Biochemist: One glutamate near the N-terminus of our target, the exodeoxyribonuclease 7 small subunit from Pseudomonadota, sits between the two chains of an antibody Fv.

The target is: MSEQSEAIAQMSFEAALKRLEEIVRKLESGEAPLDESIELYEEGERLKQQCEARLKAAQARIEKIQIGRDGQPAGTVPFDGE

The starting Fv is: VH: QVQLQESGPGLVKPSETLSLTCTVSGFSITFHSLHWVRQAPGKGLEWLGVIYLGIGTVYNTPFTSRLTISVDTSKNQFSLKLSSVTAADTAVYYCARRRLFVLAHWGQGTLVTVSS VL: EIVLTQSPDFQSVTPKEKVTITCRASQSVGTNLHWYQQKPDQSPKLLIKHASTLESGIPSRFSGSGSGTDFTLTINSLEAEDAATYYCQQNDGVPYTFGQGTKLEIK

Here is the predicted structure of the unmutated complex.
């Protein structure tokens, strides 16, 4: 659904992950009717994709910071002030 | 089993805020969305927006500055507020629930008239 | 915004006739096109979902076809209770949009 995708695309990684965990617990409980379970599964797949996208974006930013810090003395934590 | 019922004042003065509620039963609101649709007298249907509890809202573009859709989970109630109303906002307002990716369950609608 | 244009705007029909209503989308909506029936003073009632799937409880004289931009609602043998306004609706894009409606009257 395009409107659901718009709403999910605005979610932070943490919000999307929290929602995904709630959906998984609901599906694992077996309490959802079939129609609801189909919709929850589809929403869960979109949330998973959002989490992956946010993580990949964060990883790319970390890699840029680390490249810019090549030559730091041994013993420094690469992510400490940046 | 699924029931949706709109309620609110039938008359609202121009420039004021229109406030409606949709009381739902027969499904869990935690994992569902609620849509608002309106129909001016003698006219067609106009989608206003949706709230996905725990995710967010999406509004139809002309309404983004005036429309708020919200939820009170303790009362199983969704709310619509439309500010700065004019006669053009006179309509029957419906709440509707998506089932299997389509708006399958609709409330009976409530007429709101904007008049002095 | 995806504009849905229905044809005709209204039609006066005799019982037992076949009725065809068309809906044209301004861009492809795939099969995310749905049909509603609305009688006076009532809320819309879902007839056809996803272009061609009959909603449970809807008489088999109703059928839908099409994909992409061109869609058709057919009533194979019109009955008196089918006098109503019919709307197509798409949910492929945001906002959801409806056609302007087709009013059927019995004559």
């Amino acid at each position: 659904m395009s409107e659901q995708s718009e709403a999910i695309a605005q979610m932070s990684f943490e919000a999307a992950l929290k929602r995904l965990e709630e959906i998984v617990r609901k599906l694992e409980s077996g309490e959802a009717p079939l129609d609801e379970s189909i919709e929850l599964y589809e929403e869960g797949e979109r949330l998973k994709q959002q989490c992956e996208a946010r993580l990949k974006a964060a990883q790319a930013r970390i890699e840029k910071i680390q490249i810019g810090r090549d030559g730091q003395p041994a013993g420094t934590v690469p992510f400490d002030g940046e | 089993q699924v029931q949706l019922q709109e309620s609110g004042p039938g008359l609202v003065k121009p420039s004021e805020t229109l406030s409606l509620t949709c009381t739902v039963s027969g499904f869990s609101i935690t994992f569902h969305s609620l849509h608002w649709v309106r129909q001016a007298p003698g006219k067609g249907l106009e989608w206003l927006g949706v709230i996905y509890l725990g995710i967010g809202t999406v509004y139809n573009t002309p309404f983004t500055s005036r429309l708020t859709i919200s939820v009170d989970t303790s009362k199983n109630q969704f709310s619509l507020k439309l500010s700065s109303v004019t006669a053009a906002d006179t309509a029957v307002y419906y709440c509707a629930r998506r089932r299997l990716f389509v708006l399958a369950h609709w409330g009976q609608g409530t007429l709101v008239t904007v008049s002095s | 915004e995806i504009v849905l244009t229905q044809s005709p705007d209204f039609q006066s029909v005799t019982p037992k006739e076949k009725v065809t209503i068309t809906c044209r989308a301004s861009q492809s909506v795939g099969t995310n096109l749905h049909w509603y029936q609305q009688k006076p003073d009532q809320s819309p009632k879902l007839l056809i979902k996803h272009a061609s799937t009959l909603e449970s409880g809807i008489p088999s004289r109703f059928s839908g076809s099409g994909s992409g931009t061109d869609f058709t609602l057919t009533i194979n043998s019109l009955e008196a209770e089918d006098a109503a306004t019919y709307y197509c609706q798409q949910n492929d894009g945001v906002p959801y949009t409806f056609g302007q409606g087709t009013k059927l009257e019995i004559k």

Structural biologist: That is Glu3. All structures and binding effects here are predictions, not measurements, and may be mistaken. Numbering is sequential along each chain; antibody residues carry VH or VL, and unlabelled residues are the target's.

Biochemist: VH Thr30 hydrogen-bonds to Arg19 through its backbone, and VH Arg99 forms a salt bridge with Asp35. Is VH T30Y/R99S an upgrade?

Structural biologist: Yes, a predicted upgrade, and it becomes the working design. VH Tyr30 keeps the backbone bond and adds packing and a hydrogen bond with Glu22. VH Ser99 only grazes Asp35 and Glu39, while VH Arg98 gains a salt bridge to Glu39. Either replacement could be responsible.

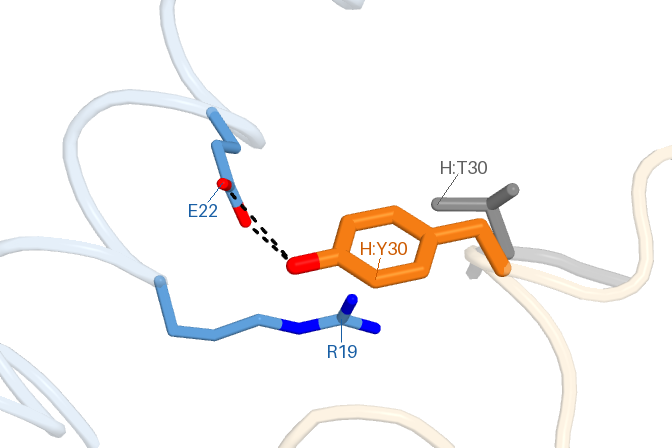
VH T30Y beside Arg19 and Glu22, with the old side chain gray, the new one orange and target residues blue. In every panel, a dashed line is a polar contact in that particular model; the description keeps to bonds found in a majority of the models.

Biochemist: VH Val50 rests against Glu3, and VH Arg98 pairs with Glu3 and Glu39. Does VH V50L/R98P weaken binding?

Structural biologist: Yes, severely in the prediction, and no reliable complex emerges. Proline removes a charge between two glutamates and leucine may crowd Glu3, but their effects can't be separated.

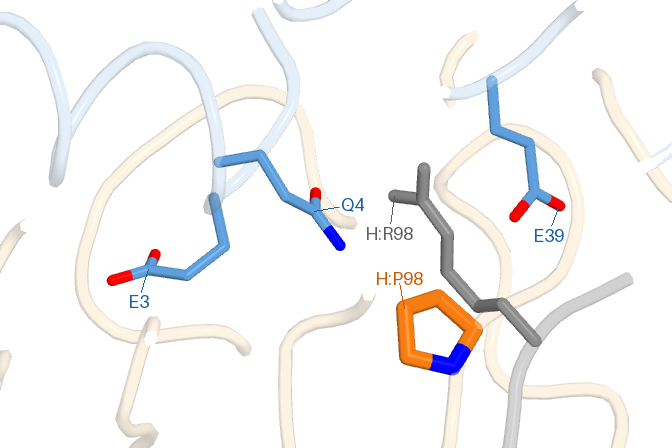
VH R98P with Glu3, Gln4 and Glu39.

Biochemist: VH Phe31 lies against Glu22, Lys26 and Leu40, while VL Asp92 just brushes Ser2. True or false: VH F31Y/VL D92S would outperform the working design.

Structural biologist: False, they are predicted to tie, so neither replacement is kept. VH Tyr31 retains Lys26 and Leu40 but not Glu22, and VL Ser92 makes a backbone hydrogen bond to Ser2. Either ring seems to serve.

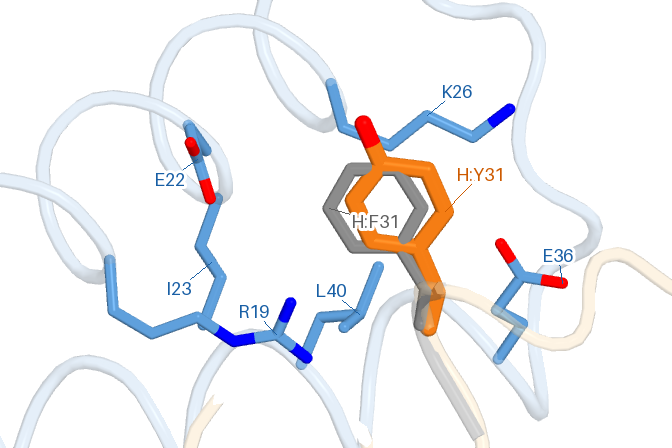
VH F31Y with Glu22, Lys26 and Leu40.

Biochemist: VH Ile55 nestles among Ala7, Ile8, Met11, Arg19 and Glu43. Should VH I55H be considered a gain-of-binding variant?

Structural biologist: No, it loses predicted binding. Histidine hydrogen-bonds to Glu43 but leaves Ala7, and VH Leu53 loses its backbone bond to Arg19. This largely nonpolar patch probably prefers an aliphatic side chain to a polar ring.

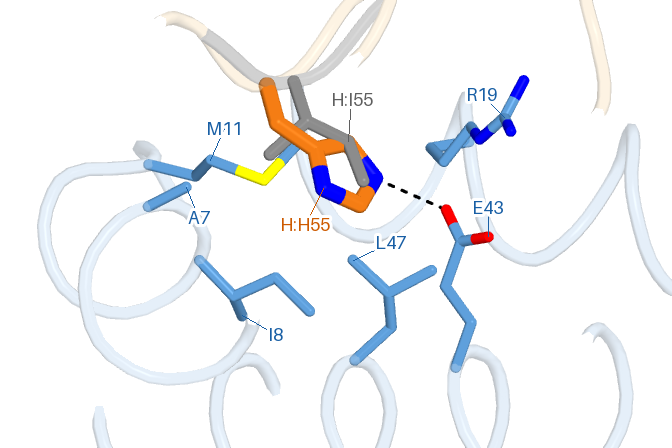
VH I55H among Ala7, Ile8, Met11, Arg19 and Glu43.

Biochemist: VH Phe31 contacts Glu22, Lys26 and Leu40, whereas VH Gly54 hardly reaches Met11 and Arg19. Is VH F31V/G54W an upgrade?

Structural biologist: No, a computed downgrade. Valine touches Glu36 and Leu40, and tryptophan lies against Arg19 and hydrogen-bonds to Glu43. However, VH His32 loses its bond to Glu36, VH Tyr52 its packing against Glu3, and VH Leu53 its bond to Arg19. The changed bulk may displace both loops.

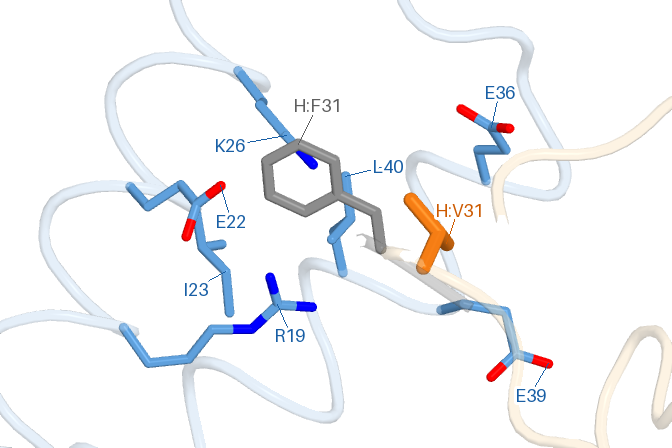
VH F31V with Glu22, Lys26, Glu36 and Leu40.

Biochemist: VH Leu100 sits against Asp35 and Ile38, with a backbone bond to Glu39. Does VH L100F weaken binding?

Structural biologist: No, it strengthens modelled binding and joins the working design. The ring keeps those contacts and reaches Leu34, probably covering more of the helix's nonpolar surface. Asp35 gains a salt bridge from VH Arg97 and a hydrogen bond from VH Ser99, and VH Arg98 settles against Glu39, though VH Val58 leaves Glu6.

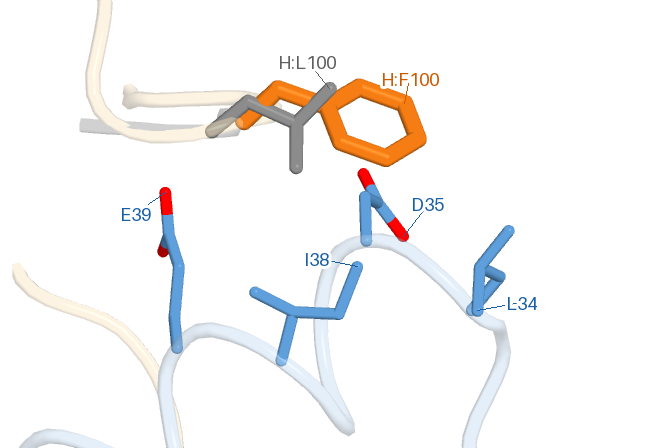
VH L100F with Leu34, Asp35, Ile38 and Glu39.

Biochemist: VH Val102 only skims Glu39, as VL Gly93 does Ser2. True or false: VH V102K/VL G93Q would outperform the working design.

Structural biologist: False, it is expected to underperform badly, with no dependable binding arrangement. Such slight original contacts don't explain that.

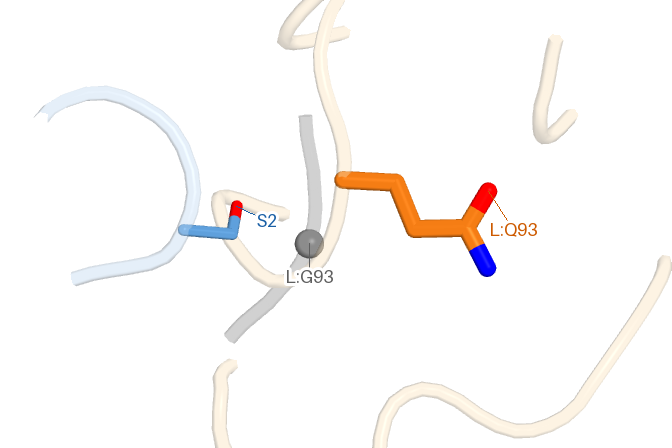
VL G93Q beside Ser2.

Biochemist: VH Tyr30 engages Glu22 with its side chain and Arg19 with its backbone. Does VH Y30M count as a gain of binding?

Structural biologist: No, it is predicted to be neutral, and tyrosine stays. Methionine keeps only the backbone bond, suggesting that the Glu22 contacts add little.

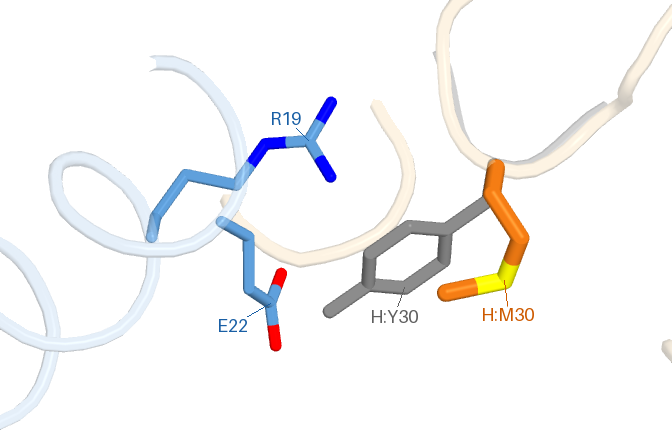
VH Y30M with Arg19 and Glu22.

Biochemist: VH Tyr52 hydrogen-bonds to Glu3 and lies against it and Gln4. VH Ile55 touches Ala7, Ile8, Met11, Arg19 and Glu43. Is VH Y52I/I55L an upgrade?

Structural biologist: No, a predicted downgrade. VH Ile52 keeps the packing without the hydrogen bond, and VH Leu55 leaves Glu43. VH Phe31 gains Ile23, but VH Tyr30 loses its Arg19 bond and Glu22 packing, and VH Val58 loses Ala7. The missing hydroxyl at Glu3 is a plausible cause, though not an isolated one.

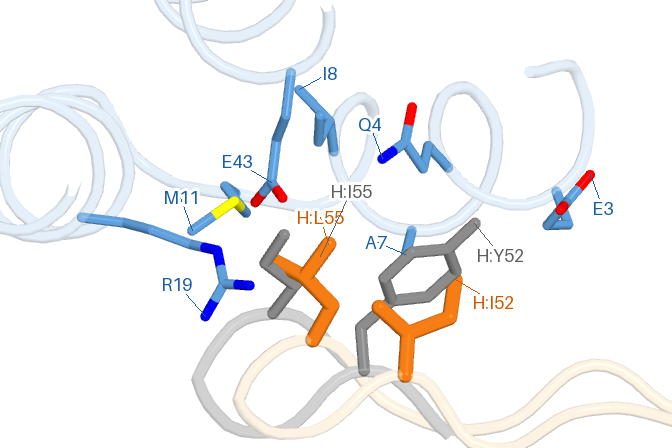
VH Y52I/I55L with Glu3, Gln4, Ala7, Ile8 and Met11.

Biochemist: VH Leu53 now scarcely meets Arg19, and VH Ser99 hydrogen-bonds to Asp35. Does VH L53F/S99E weaken binding?

Structural biologist: Yes, predicted binding falls sharply, and the Fv can't be placed with confidence. A carboxylate near Asp35 and Glu39 would probably be repelled, although the phenylalanine may also contribute.

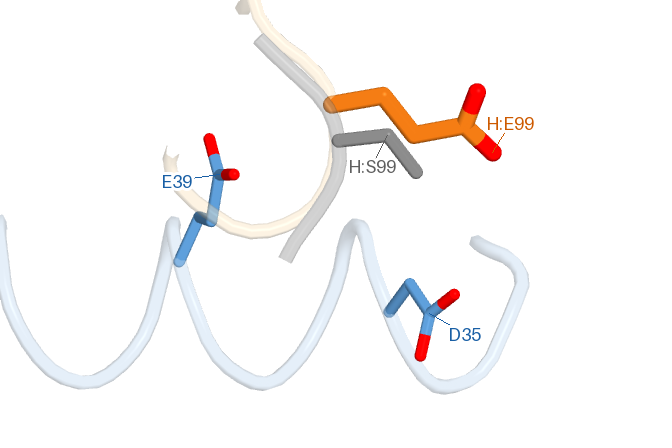
VH S99E with Asp35 and Glu39.

Biochemist: VH Leu53 grazes Arg19, and VH Ile55 spans Ala7, Ile8, Met11, Arg19 and Glu43. True or false: VH L53P/I55V would outperform the working design.

Structural biologist: True, it is predicted to, and both replacements carry forward. VH Pro53 makes a backbone bond to Arg19, and VH Val55 keeps everything except Glu43. VH Val58 regains Glu6, while VL Val94 loses a backbone bond to Ser2. Proline may steady the loop while valine still fits the patch, but neither can take sole credit.

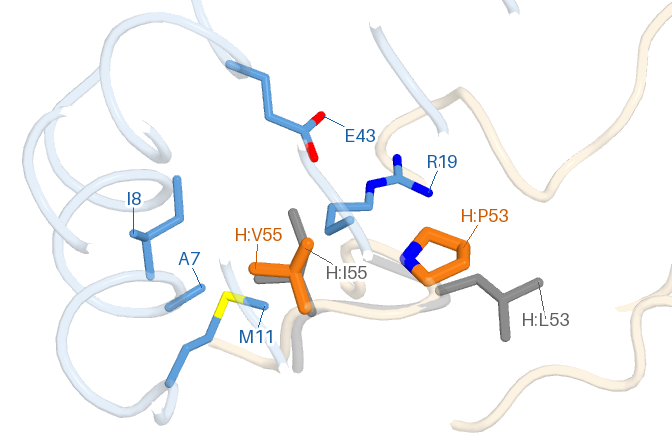
VH L53P/I55V with Ala7, Ile8, Met11, Arg19 and Glu43.

Biochemist: VH Pro53 contacts Arg19 through its backbone. Should VH P53G be considered a gain-of-binding variant?

Structural biologist: No, it loses a great deal of computed binding. The Arg19 bond survives, VH Val50 leaves Glu3, and bonds appear from VH Tyr52 to the Gln4 backbone and from VL Val94 to Ser2. That hardly explains the drop; glycine may leave the loop more flexible than either proline or leucine does.

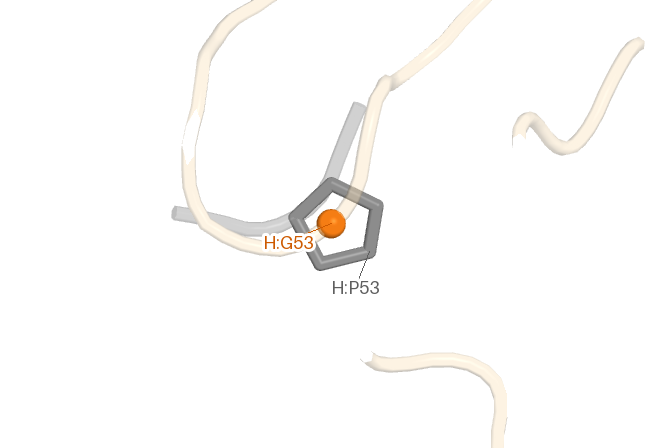
VH P53G, with no target residue near enough to draw.

Biochemist: VH Phe31 now touches Lys26 and Leu40. VH Phe101 lies among Met1, Ile38, Glu39 and Glu42, with a backbone bond to Glu39. Is VH F31I/F101I an upgrade?

Structural biologist: No, a steep predicted downgrade. VH Ile31 trades Lys26 for Glu36, and VH Ile101 keeps only Ile38 and Glu42. Neighbours gain contacts with Ala7 and Asp35 but lose others with Glu22, Glu36 and Glu39. Isoleucine probably can't replace a broad ring at one or both positions.

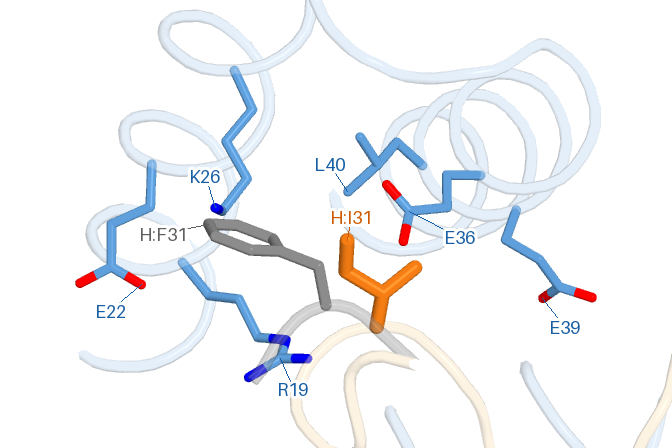
VH F31I with Lys26, Glu36 and Leu40.

Biochemist: VH Tyr30 bonds to Arg19 and Glu22, and VH Arg98 forms salt bridges with Glu3 and Glu39. Does VH Y30F/R98Y weaken binding?

Structural biologist: Yes, greatly, as modelled, and the complex is too uncertain for its contacts to be read. Since methionine is tolerated at VH position 30, losing the positive charge between the two glutamates is the likelier cause, though the arginine isn't replaced alone.

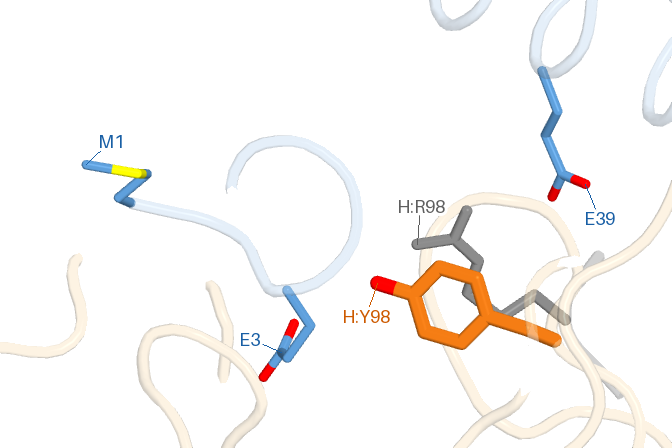
VH R98Y with Met1, Glu3 and Glu39.

Biochemist: VH Pro53 bonds to Arg19, and VH Phe100 covers Leu34, Asp35 and Ile38 while bonding to Glu39. True or false: VH P53D/F100A would outperform the working design.

Structural biologist: False, it is predicted to fall far short. Both backbone bonds persist, but alanine rests only on Asp35. VH Arg97 loses its salt bridge, VH His32 its Glu36 bond and VH Arg98 its Glu39 packing. Lost nonpolar coverage could be responsible, as could giving up proline's rigidity.

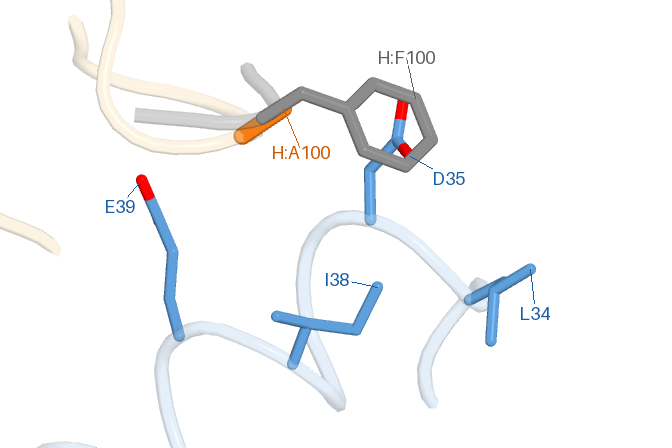
VH F100A with Leu34, Asp35, Ile38 and Glu39.

Biochemist: VH Tyr30 lies against Glu22 and hydrogen-bonds to it, with its backbone bonded to Arg19. Should VH Y30T be considered a gain-of-binding variant?

Structural biologist: No, predicted binding is neutral, so the working design keeps tyrosine. Threonine retains only the Arg19 bond, and VH Pro53 loses its own. That hints that VH R99S drove the gain from VH T30Y/R99S, although the surrounding design has since changed.

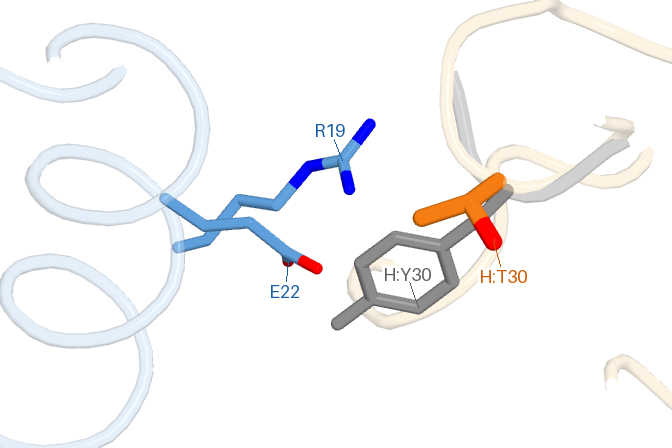
VH Y30T with Arg19 and Glu22.

Biochemist: VH Phe100 rests on Leu34, Asp35 and Ile38, with a backbone bond to Glu39. Is VH F100Y an upgrade?

Structural biologist: No, a computed sideways move, and phenylalanine stays. Tyrosine covers the same residues but loses the Glu39 bond. The ring probably does the work, with no net benefit from the hydroxyl.

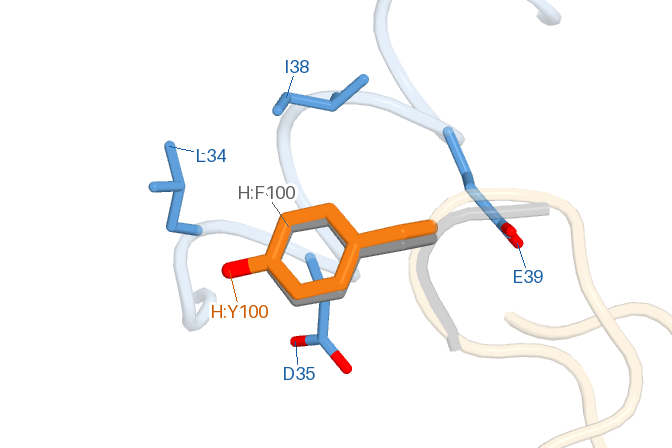
VH F100Y with Leu34, Asp35, Ile38 and Glu39.

Biochemist: Which design comes out best overall?

Structural biologist: The one carrying VH T30Y/L53P/I55V/R99S/L100F, with VL unchanged. It is predicted to bind far better than the starting Fv, and its interface is modelled with confidence.

Its sequence is: VH: QVQLQESGPGLVKPSETLSLTCTVSGFSIYFHSLHWVRQAPGKGLEWLGVIYPGVGTVYNTPFTSRLTISVDTSKNQFSLKLSSVTAADTAVYYCARRSFFVLAHWGQGTLVTVSS VL: EIVLTQSPDFQSVTPKEKVTITCRASQSVGTNLHWYQQKPDQSPKLLIKHASTLESGIPSRFSGSGSGTDFTLTINSLEAEDAATYYCQQNDGVPYTFGQGTKLEIK

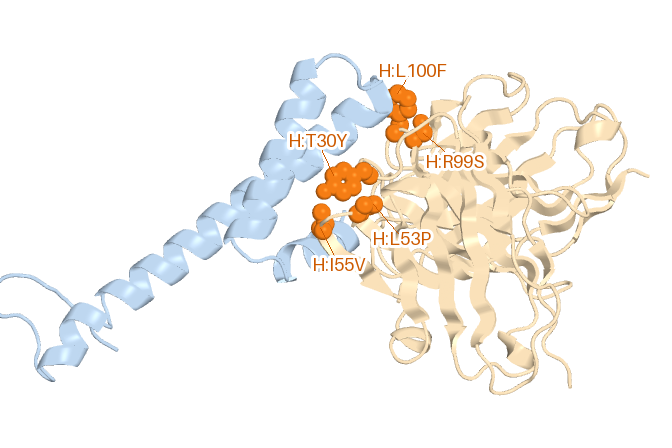
The whole final complex, with the target pale blue, the Fv pale orange and the side chains that differ from the start as orange spheres.

Biochemist: So what does this target want from a binder?

Structural biologist: The predictions favor positive charge and hydrogen-bond donors placed against its acids. VH Arg98 bridges Glu3 and Glu39, VH Tyr52 and VL Tyr96 bond to Glu3, VH His32 meets Glu36, and VH Arg97 and VH Ser99 share Asp35.

They also favor rings over the nonpolar surfaces: phenylalanine or tyrosine at VH position 100 on Leu34 and Ile38, and probably VH Phe101 by Met1 and Ile38 and either ring at VH position 31 on Leu40. The patch of Ala7, Ile8 and Met11 fares best with a compact VH Val55 paired with a rigid VH Pro53. VH position 30 is permissive, accepting tyrosine, methionine or threonine.

They argue against glycine at VH position 53 and histidine at VH position 55. Less certainly, because those replacements come in pairs, they disfavor removing VH Arg98 or VH Tyr52, putting an acid at VH position 99, shrinking the aromatic side chains, or enlarging VH Gly54, VH Val102 or VL Gly93.